Binding to the tryptophan-centred face of RimM: a nanobody design series

The most distinctive residue of this site is a tryptophan on a loop, with a glutamate directly before it and another two positions after it. It belongs to the ribosome maturation factor RimM from a member of the Bacteroidota, a protein that helps assemble the small ribosomal subunit. The binder is a single-domain antibody (nanobody, VHH). Every structure and every binding outcome in this document is computational: a prediction, not a laboratory measurement.

Target, RimM: MASLRLENCVRIGYFQRTHGIEGTLVLDFSPEWGLSLASTTILILEINGLPVPWFIAEYGIRITSANTALVDLEWIEDDASAQKLCGLKVFLEKKEVIPAGKDQNYGTYEGFTIVDEQDEPVGLIIAENDYSGNFVFSVKTKKGTILVPYHPDLLIKADARQKKLTMQLPPGLVGI

Starting binder, nanobody: EVQLVESGGGLVQAGGSLRLSCVASGISLSSSPMAWYRQPPGNERDWVATIRRKKTPYADSVKGRFTVSRDNAKNTLYLQMNSLEPEDTATYYCWDPIQVIWGQGTLVTVSS

Predicted structure:
Amino acid sequence: MASLRLENCVRIGYFQRTHGIEGTLVLDFSPEWGLSLASTTILILEINGLPVPWFIAEYGIRITSANTALVDLEWIEDDASAQKLCGLKVFLEKKEVIPAGKDQNYGTYEGFTIVDEQDEPVGLIIAENDYSGNFVFSVKTKKGTILVPYHPDLLIKADARQKKLTMQLPPGLVGI
Amino acid sequence: EVQLVESGGGLVQAGGSLRLSCVASGISLSSSPMAWYRQPPGNERDWVATIRRKKTPYADSVKGRFTVSRDNAKNTLYLQMNSLEPEDTATYYCWDPIQVIWGQGTLVTVSS
Repeated sequence: MASLRLENCVRIGYFQRTHGIEGTLVLDFSPEWGLSLASTTILILEINGLPVPWFIAEYGIRITSANTALVDLEWIEDDASAQKLCGLKVFLEKKEVIPAGKDQNYGTYEGFTIVDEQDEPVGLIIAENDYSGNFVFSVKTKKGTILVPYHPDLLIKADARQKKLTMQLPPGLVGI
Repeated sequence: EVQLVESGGGLVQAGGSLRLSCVASGISLSSSPMAWYRQPPGNERDWVATIRRKKTPYADSVKGRFTVSRDNAKNTLYLQMNSLEPEDTATYYCWDPIQVIWGQGTLVTVSS
């Protein structure tokens, strides 16, 4: 009974095109799935009418806009292989979805703890600011409040259940 | 031309073991996310397991009982099935989702 079935999945988008020559795919996705996408290690692809679990390569999700992500999949390492996946519908299992709240935008990370790549705590996000398209978190640390720039390329993982944001940060950032 | 040939199916009593083989030609298993699916009588094909470069994921119904392995030199994928139950009765298929190529299947019947 507990079989993987498309009826137990939600469609989040589709692979629109390839990006570069090393197998990266452009995922066009619905914005309400952004946190779920940033937190997942597996996508469900519909191929020949069947759900196909496909693992995301390490650091293989990079959200570039509200509707667009760069995706590296295991086994897909050249453009020819990636092109075979273009047009495919992309799903998540319903049981793995993080419900999107109305605060999914840049204002949704207030109250999250930032950690670095080593899972070492950096601080608490207390504000989010837009300085002419330069988005910045105000982060409370033991040594005071610091400004942490936000770019999609710096986000490794978001965990809405733990309110934890894993980001790639320079090692010395916290000490200022 | 790509071909997938499954073998090793048969009749086995509950609690028994079988090892299925899938021999590929025209494609290298070392570069493909091959998978096992099964089709119980009168039902749709269900996902069983997917080959990964790391720990292989399994459907909940077969975890701890089934193991996927491969021999790249023989271009062969294996499914070791232990502690078989009557609900494991199905035709078993290996599949390359990139090429959208199925094998012919091999029937496993588990009697009580």

Residues are numbered sequentially along each chain shown, so binder numbers differ from those of the usual antibody schemes.

The loop tryptophan is target Trp75, between Glu74 and Glu77. Beside it lies a nonpolar strand region with Ile47, Leu50, Val52, Trp54 and Phe55, while Lys84 and Leu85 sit on a neighbouring helix. In the starting model, binder Pro33 in CDR1 packs against target Trp54 and Trp75. In CDR2, binder Arg52 pairs with Glu74 and Arg53 with Glu77. In CDR3, Trp95, Pro97 and Ile98 cover the nonpolar strand. Framework residues Tyr37, Asp46 and Trp47 add further contacts. Each candidate below is compared with the baseline, meaning the best-ranked design so far.

The first candidate combines three changes: proline 33 to serine, lysine 55 to arginine and valine 100 to phenylalanine. It ranks worse than the starting design, which remains the baseline. In the baseline, Pro33 rests on target Trp54 and Trp75, Val100 packs on Asn48, and Lys55 has no lasting contact. The model cannot place the altered binder reliably, so the new contacts are unknown. Serine offers less nonpolar surface to the two tryptophans, which may contribute, but the three changes cannot be separated.

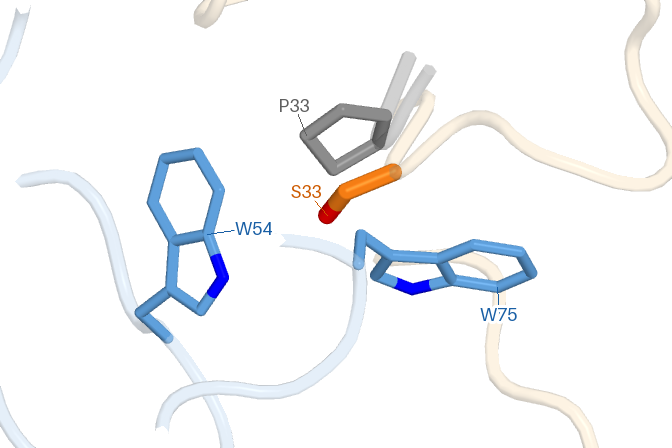
Close-up of proline 33 to serine, with the old side chain in gray, the new one in orange, and target Trp54 and Trp75 in blue. In every panel, a dashed line is a polar contact in that particular model; the text goes by what most predictions agree on, which may be fewer bonds.

The next candidate carries leucine 29 to methionine, arginine 53 to tryptophan, lysine 54 to arginine and glutamine 99 to glycine. It ranks far worse, and the baseline is unchanged. Arg53 in CDR2 had packed on target Trp75 and formed a salt bridge with Glu77; the other three residues had only marginal contacts. No dependable binding pose emerges for the altered binder. Tryptophan can stack but cannot replace arginine's positive charge beside Glu77, a likely part of the loss.

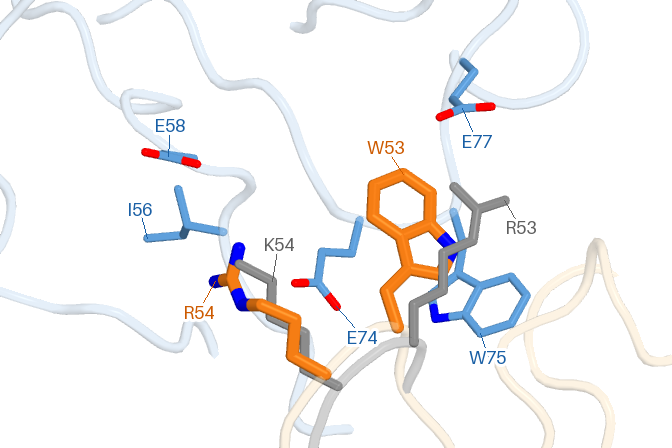
Close-up of arginine 53 to tryptophan and lysine 54 to arginine, with target Ile56, Glu58, Glu74, Trp75 and Glu77.

Another candidate has arginine 52 to glycine, isoleucine 98 to leucine and glutamine 99 to serine. It outperforms the baseline in silico by a large margin and becomes the new baseline. Removing Arg52 gives up its salt bridge with target Glu74 and its packing on Phe55. Neighbouring Arg53, however, now forms a backbone hydrogen bond to Glu74 and packs on it, while keeping its contacts with Trp75 and Glu77. In CDR3, Ile98 had packed on Trp54 and Lys84; Leu98 covers those two plus Ile76 and Leu85. That broader nonpolar contact plausibly helps, though no single change can be credited.

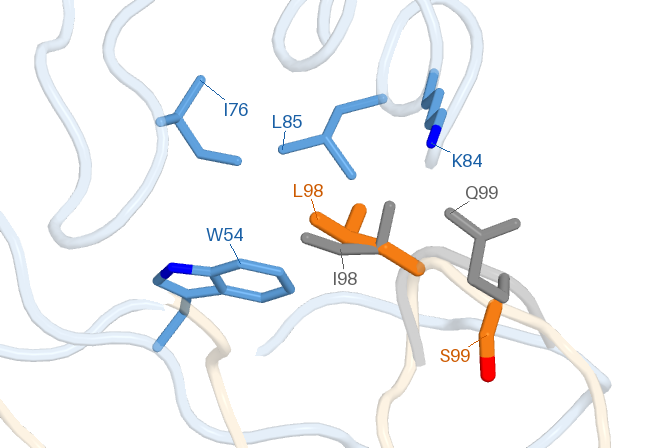
Close-up of isoleucine 98 to leucine and glutamine 99 to serine, with target Trp54, Ile76, Lys84 and Leu85.

On this new baseline, the following candidate tries glycine 52 to isoleucine, arginine 53 to lysine and valine 100 to asparagine. Predicted binding is severely impaired, and the baseline stands. Ile52 packs on target Trp54, Phe55, Glu74 and Trp75, where Gly52 made only light contact, and Asn100 gains a hydrogen bond to Asn48. Lys53 keeps the salt bridge with Glu77 and the packing on Trp75, but the backbone hydrogen bond to Glu74 disappears. Pro33 also loses Trp75, and Pro97 loses Val52. The added contacts evidently do not compensate in the prediction; the lost backbone bond is one possible reason.

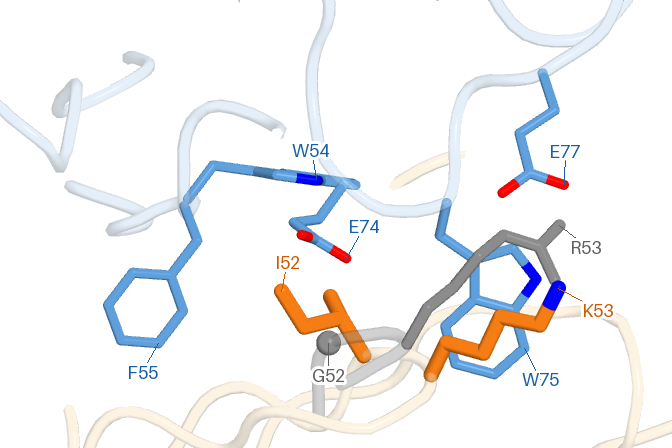
Close-up of arginine 53 to lysine and glycine 52 to isoleucine, with the old binder laid onto the new pose and target Trp54, Phe55, Glu74, Trp75 and Glu77.

Serine 31 to glycine, serine 32 to aspartate and threonine 50 to alanine make up the next candidate. It underperforms heavily in silico, so nothing is carried forward. Both CDR1 residues graze target Trp75 before and after the change, and residue 50 in CDR2 stays lightly against Pro53. Elsewhere, binder Glu44 even gains a salt bridge with target Arg5. The contacts do not explain so large a drop.

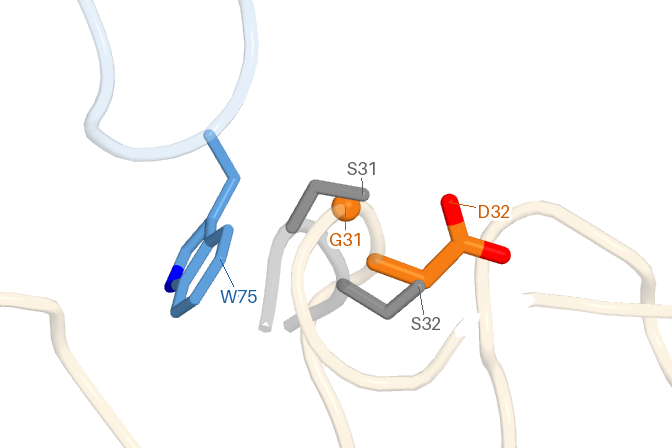
Close-up of serine 31 to glycine and serine 32 to aspartate, with target Trp75.

The same two CDR1 changes, serine 31 to glycine and serine 32 to aspartate, return in a candidate that adds proline 33 to glutamate and glycine 52 to leucine. It too ranks far worse than the baseline, which is retained. Glu33 still lies against target Trp54 and Trp75, and Leu52 packs on Phe55 and Glu74. Yet Arg53 loses its backbone hydrogen bond to Glu74, and Tyr37 loses its side-chain hydrogen bond to the backbone of Pro51. A negative charge at position 33 suits neither the nonpolar rings nor the acidic loop, a probable but unisolated cause.

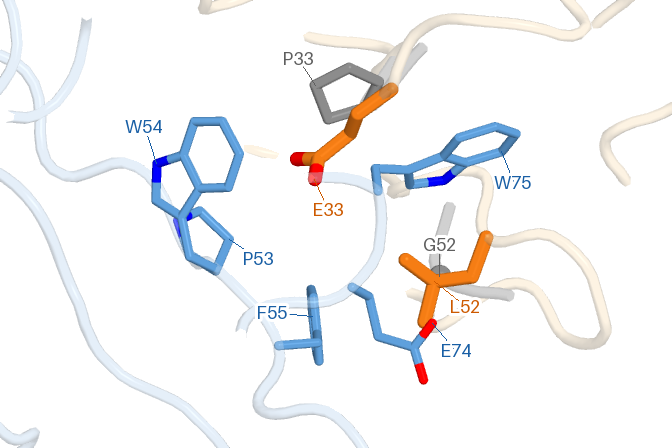
Close-up of proline 33 to glutamate and glycine 52 to leucine, with target Pro53, Trp54, Phe55, Glu74 and Trp75.

A further candidate joins isoleucine 51 to valine, glycine 52 to lysine and arginine 53 to glutamate. The prediction is again far worse, and the baseline holds. Lys52 does form a salt bridge with target Glu74 and packs on Phe55. Glu53, by contrast, has no lasting contact, whereas Arg53 had bonded to Glu74, packed on Trp75 and paired with Glu77. Reversing the charge beside two target glutamates likely causes repulsion that Lys52 does not offset.

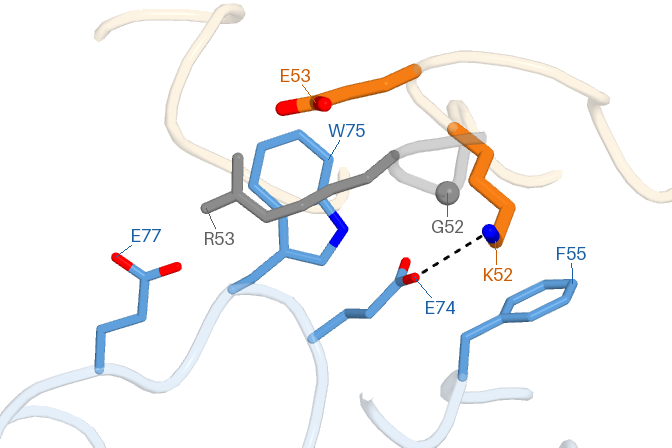
Close-up of glycine 52 to lysine and arginine 53 to glutamate, with target Phe55, Glu74, Trp75 and Glu77.

Next come proline 33 to isoleucine, threonine 50 to isoleucine and glycine 52 to aspartate. This candidate is predicted to impair binding greatly and is set aside. Ile33 keeps the packing on target Trp54 and Trp75, and Ile50 packs more fully on Pro53. Asp52 gains a hydrogen bond to Trp75 but sits close to Glu74, a residue of the same charge. That repulsion is a reasonable suspect, and the backbone bond from Arg53 to Glu74 is lost as well.

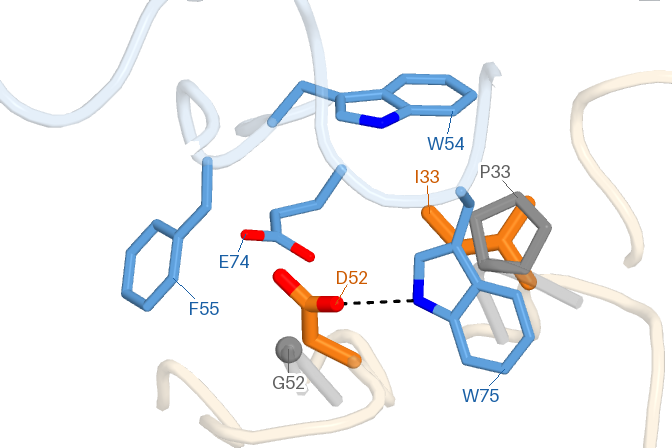
Close-up of glycine 52 to aspartate and proline 33 to isoleucine, with target Trp54, Phe55, Glu74 and Trp75.

Serine 30 to arginine, proline 33 to leucine and proline 97 to aspartate are tested together. The result is far worse than the baseline, which does not move. In the baseline, Pro97 in CDR3 packs on target Val52 and Trp54, Pro33 covers the two tryptophans, and Ser30 only brushes Trp75. The altered binder has no trustworthy placement, leaving its contacts unknown. A charged aspartate is poorly matched to the nonpolar patch facing residue 97, which may be part of the problem.

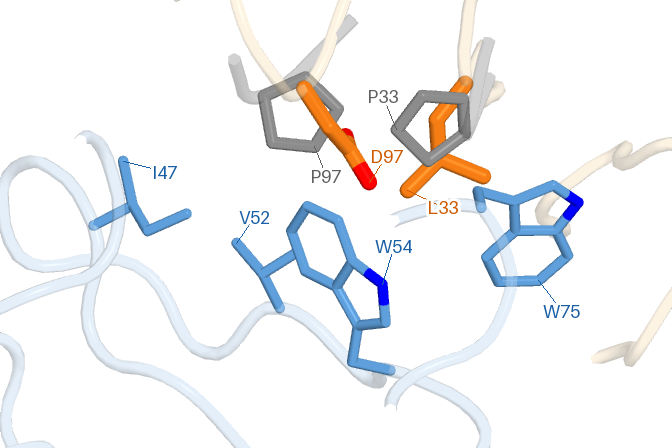
Close-up of proline 33 to leucine and proline 97 to aspartate, with target Ile47, Val52, Trp54 and Trp75.

A related candidate keeps serine 30 to arginine but pairs it with threonine 50 to arginine and proline 97 to asparagine. It also ranks far worse, and the baseline continues. Thr50 had sat lightly against target Pro53, and Pro97 against Val52 and Trp54. Once more the model settles on no reliable pose. Asparagine is uncharged but still polar and faces nonpolar residues, so a mismatch at 97 remains plausible; arginine at 30 or 50 could equally be responsible.

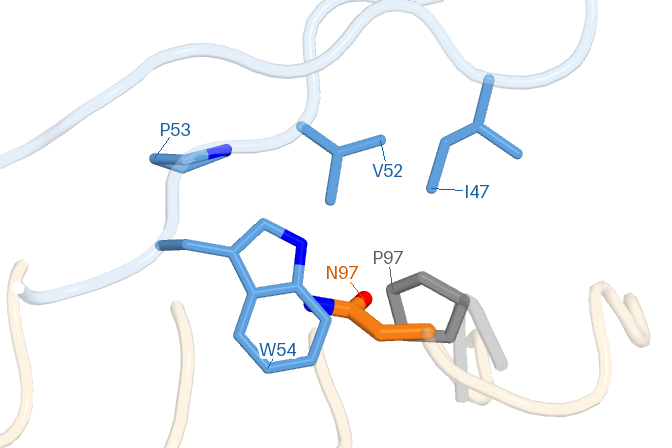
Close-up of proline 97 to asparagine, with target Ile47, Val52, Pro53 and Trp54.

The next candidate contains serine 32 to methionine, isoleucine 51 to leucine and lysine 55 to arginine. It ranks worse, though not drastically, and is not adopted. Met32 and Leu51 touch target Trp75 as lightly as the residues they replace. Arg55 packs on Phe55 just as Lys55 did, and Trp95 gains packing on Val52. These contacts give no clear reason for the decline.

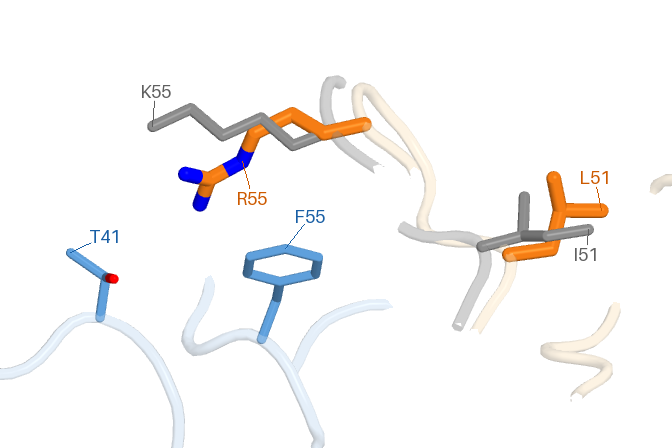
Close-up of lysine 55 to arginine and isoleucine 51 to leucine, with target Thr41 and Phe55.

Four changes follow together: serine 32 to valine, arginine 53 to phenylalanine, lysine 54 to tyrosine and valine 100 to glutamate. Predicted binding falls far below the baseline, which is kept. Phe53 retains the backbone hydrogen bond to target Glu74 and the packing on Glu74 and Trp75, but has no charge to pair with Glu77. Tyr54 likewise loses the salt bridge that Lys54 made with Glu58. Glu100 stays only loosely near Ile47 and Asn48. The missing positive charge at 53 is a likely contributor, since the rest of that residue's contacts survive.

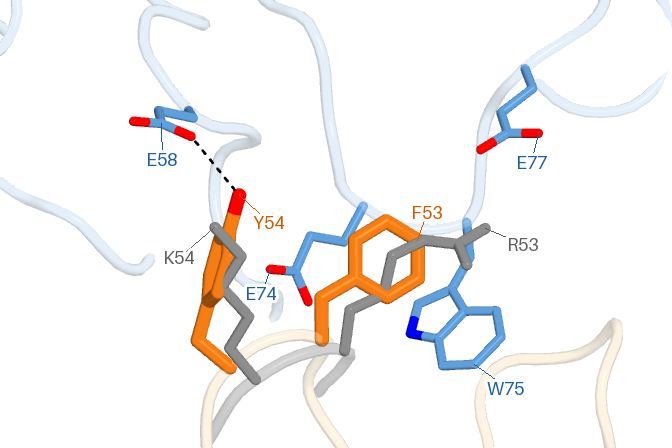
Close-up of arginine 53 to phenylalanine and lysine 54 to tyrosine, with target Glu58, Glu74, Trp75 and Glu77.

Serine 32 to arginine, isoleucine 51 to leucine and glycine 52 to leucine form another candidate. It underperforms by a wide margin in silico, and the baseline is untouched. Leu52 packs on target Phe55, and Lys54 gains a backbone hydrogen bond to Glu74. Arg32, however, comes close to Lys84, and Leu98 loses its packing on both Lys84 and Leu85. Repulsion between the two positive charges may disturb this edge of the interface.

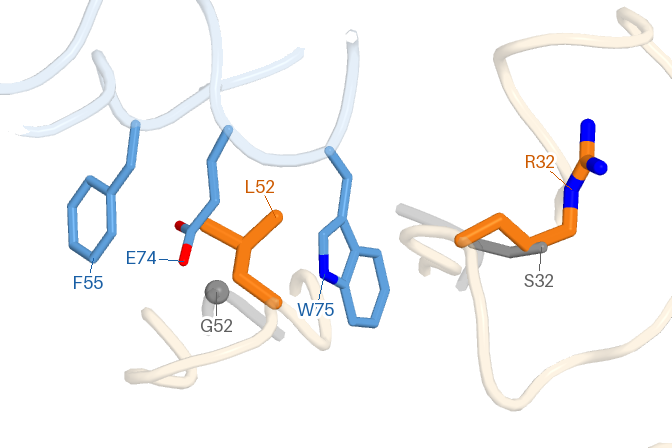
Close-up of glycine 52 to leucine and serine 32 to arginine, with target Phe55, Glu74 and Trp75.

The candidate after that has serine 31 to valine, proline 33 to threonine and arginine 53 to methionine. It ranks far worse, leaving the baseline in place. Thr33 still packs on target Trp54 and Trp75, and Val31 grazes Trp75 as Ser31 did. Met53 preserves the backbone hydrogen bond to Glu74 and the packing on Glu74 and Trp75, but not the salt bridge with Glu77. As with phenylalanine, the absent charge is the clearest difference at 53, though two other changes accompany it.

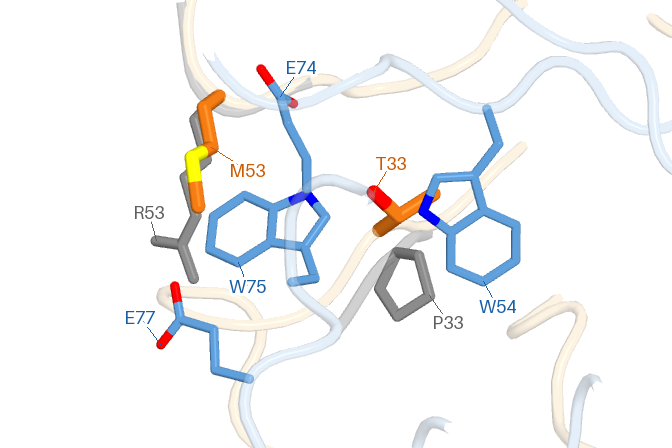
Close-up of arginine 53 to methionine and proline 33 to threonine, with target Trp54, Glu74, Trp75 and Glu77.

Serine 32 to threonine, lysine 55 to arginine and threonine 56 to isoleucine are then combined. This candidate is predicted to improve binding and becomes the baseline. Thr32 still only skims target Trp75, Arg55 packs on Phe55 as lysine did, and residue 56 has no lasting contact before or after. The predicted gain is plain, but the contacts do not account for it.

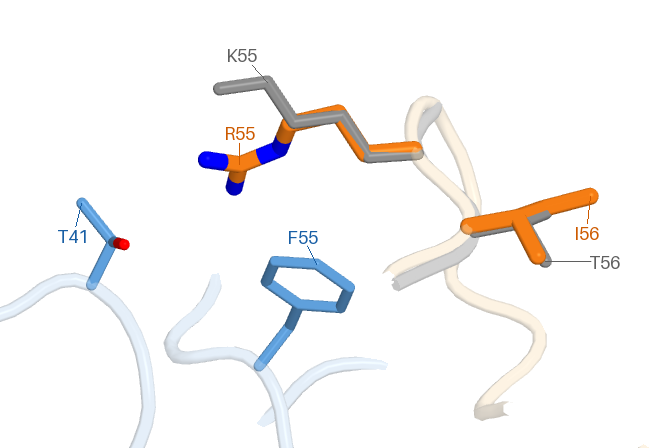
Close-up of lysine 55 to arginine and threonine 56 to isoleucine, with target Thr41 and Phe55.

On this updated baseline, a candidate introduces serine 31 to arginine, lysine 54 to glutamate, proline 57 to leucine and proline 97 to histidine. It ranks better and replaces the baseline. Glu54 gives up the salt bridge with target Glu58, and Arg31 merely touches Trp75. Leu57 packs on Ile42 as well as Phe55, which Pro57 already covered, while His97 keeps the contacts with Val52 and Trp54. Thr50 now packs on Phe55 and its side chain hydrogen-bonds to the backbone of Pro53; the side chain of Arg55 does the same to the backbone of Ile56. Wider nonpolar cover from Leu57 may help, but the four changes are not separated.

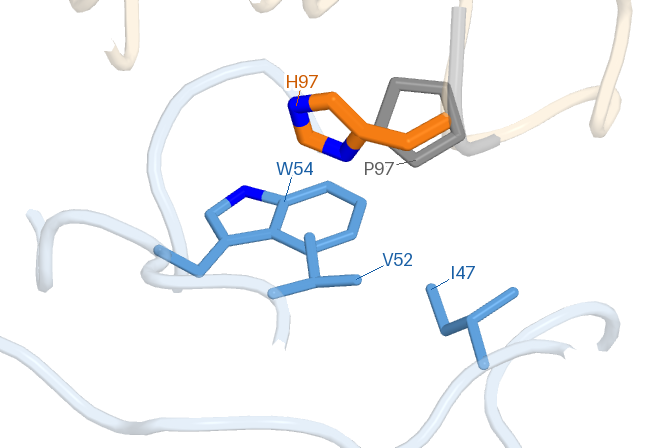
Close-up of proline 97 to histidine, with target Ile47, Val52 and Trp54.

Leucine 29 to valine, proline 33 to serine and valine 100 to phenylalanine come next. The candidate ranks about level with the baseline, which is therefore kept. Ser33 only lightly touches target Glu74 and Trp75, losing proline's packing on the tryptophans. Phe100 packs on Ile47, as Val100 did, and adds Leu85, while Arg31 gains packing on Trp75. The hydrogen bonds from Thr50 to Pro53 and from the backbone of Ile51 to Trp75 are lost. Gains in nonpolar contact may roughly balance these losses.

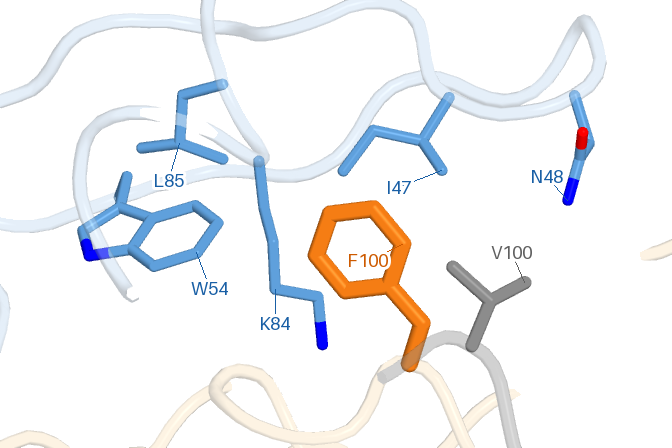
Close-up of valine 100 to phenylalanine, with target Ile47, Asn48, Trp54, Lys84 and Leu85.

The following candidate brings glycine 52 to serine, leucine 57 to tryptophan, leucine 98 to isoleucine and serine 99 to alanine. It ranks worse, and the baseline remains. Trp57 spreads over target Leu4, Ile42, Ile44, Pro53, Phe55 and Glu93, and Ser52 gains a hydrogen bond to Glu74. Against this, Ile98 only grazes Trp54, Trp75 and Lys84, where Leu98 had packed on Trp54, Ile76, Lys84 and Leu85. Thr50 also loses its contacts with Pro53 and Phe55. Isoleucine is as nonpolar as leucine, so its different shape may explain the poorer fit at 98.

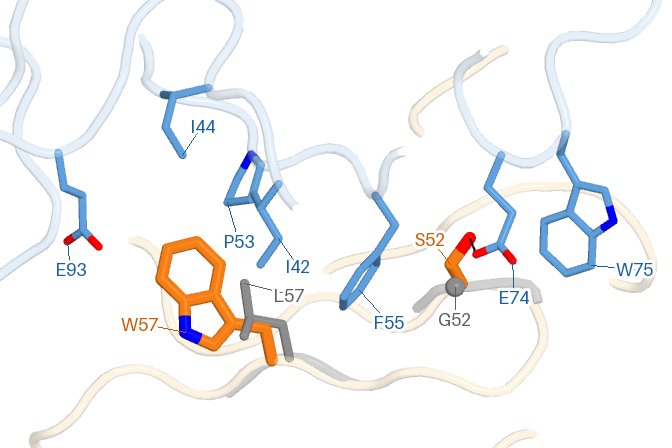
Close-up of leucine 57 to tryptophan and glycine 52 to serine, with target Ile42, Ile44, Pro53, Phe55, Glu74, Trp75 and Glu93.

The best design overall is thus the one that introduced Arg31, Glu54, Leu57 and His97 on top of the earlier accepted changes. It ranks far better than the starting binder in silico, and its interface is modelled with confidence.

Final binder, nanobody: EVQLVESGGGLVQAGGSLRLSCVASGISLSRTPMAWYRQPPGNERDWVATIGRERILYADSVKGRFTVSRDNAKNTLYLQMNSLEPEDTATYYCWDHLSVIWGQGTLVTVSS

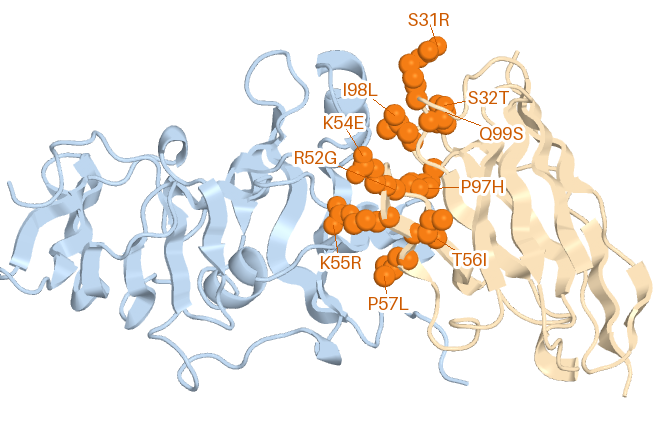
The whole final complex, with the target in pale blue, the binder in pale orange, and the side chains that differ from the start as orange spheres.

What this target wants, according to the predictions, is a positive charge at the acidic loop and well-fitted nonpolar contacts beside it. Binder position 53 gives the most consistent signal. Arginine there packs on target Trp75, pairs with Glu77 and bonds through its backbone to Glu74; tryptophan, lysine, glutamate, phenylalanine and methionine all appear in candidates that rank far worse. Lysine's failure suggests that charge alone may not suffice, although isoleucine 52 and asparagine 100 came with it.

Position 52 favors glycine. Isoleucine, leucine, lysine, aspartate and serine all add contacts there, yet every candidate carrying one ranks worse, always alongside other changes. More contact at this spot is therefore no guide to better predicted binding. Position 98 favors leucine, which reaches Trp54, Ile76, Lys84 and Leu85. Position 97 accepts proline or histidine over Val52 and Trp54, while aspartate and asparagine are best avoided. At 57, leucine covers Ile42 and Phe55, and the larger tryptophan brings no predicted benefit in its one combination.

Other positions call for more caution. Proline 33 packs well on the two tryptophans, but serine there appears once in a worse candidate and once in an equal one, so proline is favored rather than essential. Phenylalanine 100 has the same mixed record, whereas asparagine and glutamate appear only in poor candidates. Arginine 55 occurs in both losing and winning sets, so its own effect is unclear. Threonine 50 is best kept, since alanine, isoleucine and arginine all accompany large losses. Framework residues Tyr37, Asp46 and Trp47, and Trp95 in CDR3, contact the target in the starting and final models but were never varied, so their importance is inferred only from those contacts. Above all, the predictions favor keeping negative charge away from Glu74 and Glu77, and judging a change by how it suits its neighbors, not by how much it touches.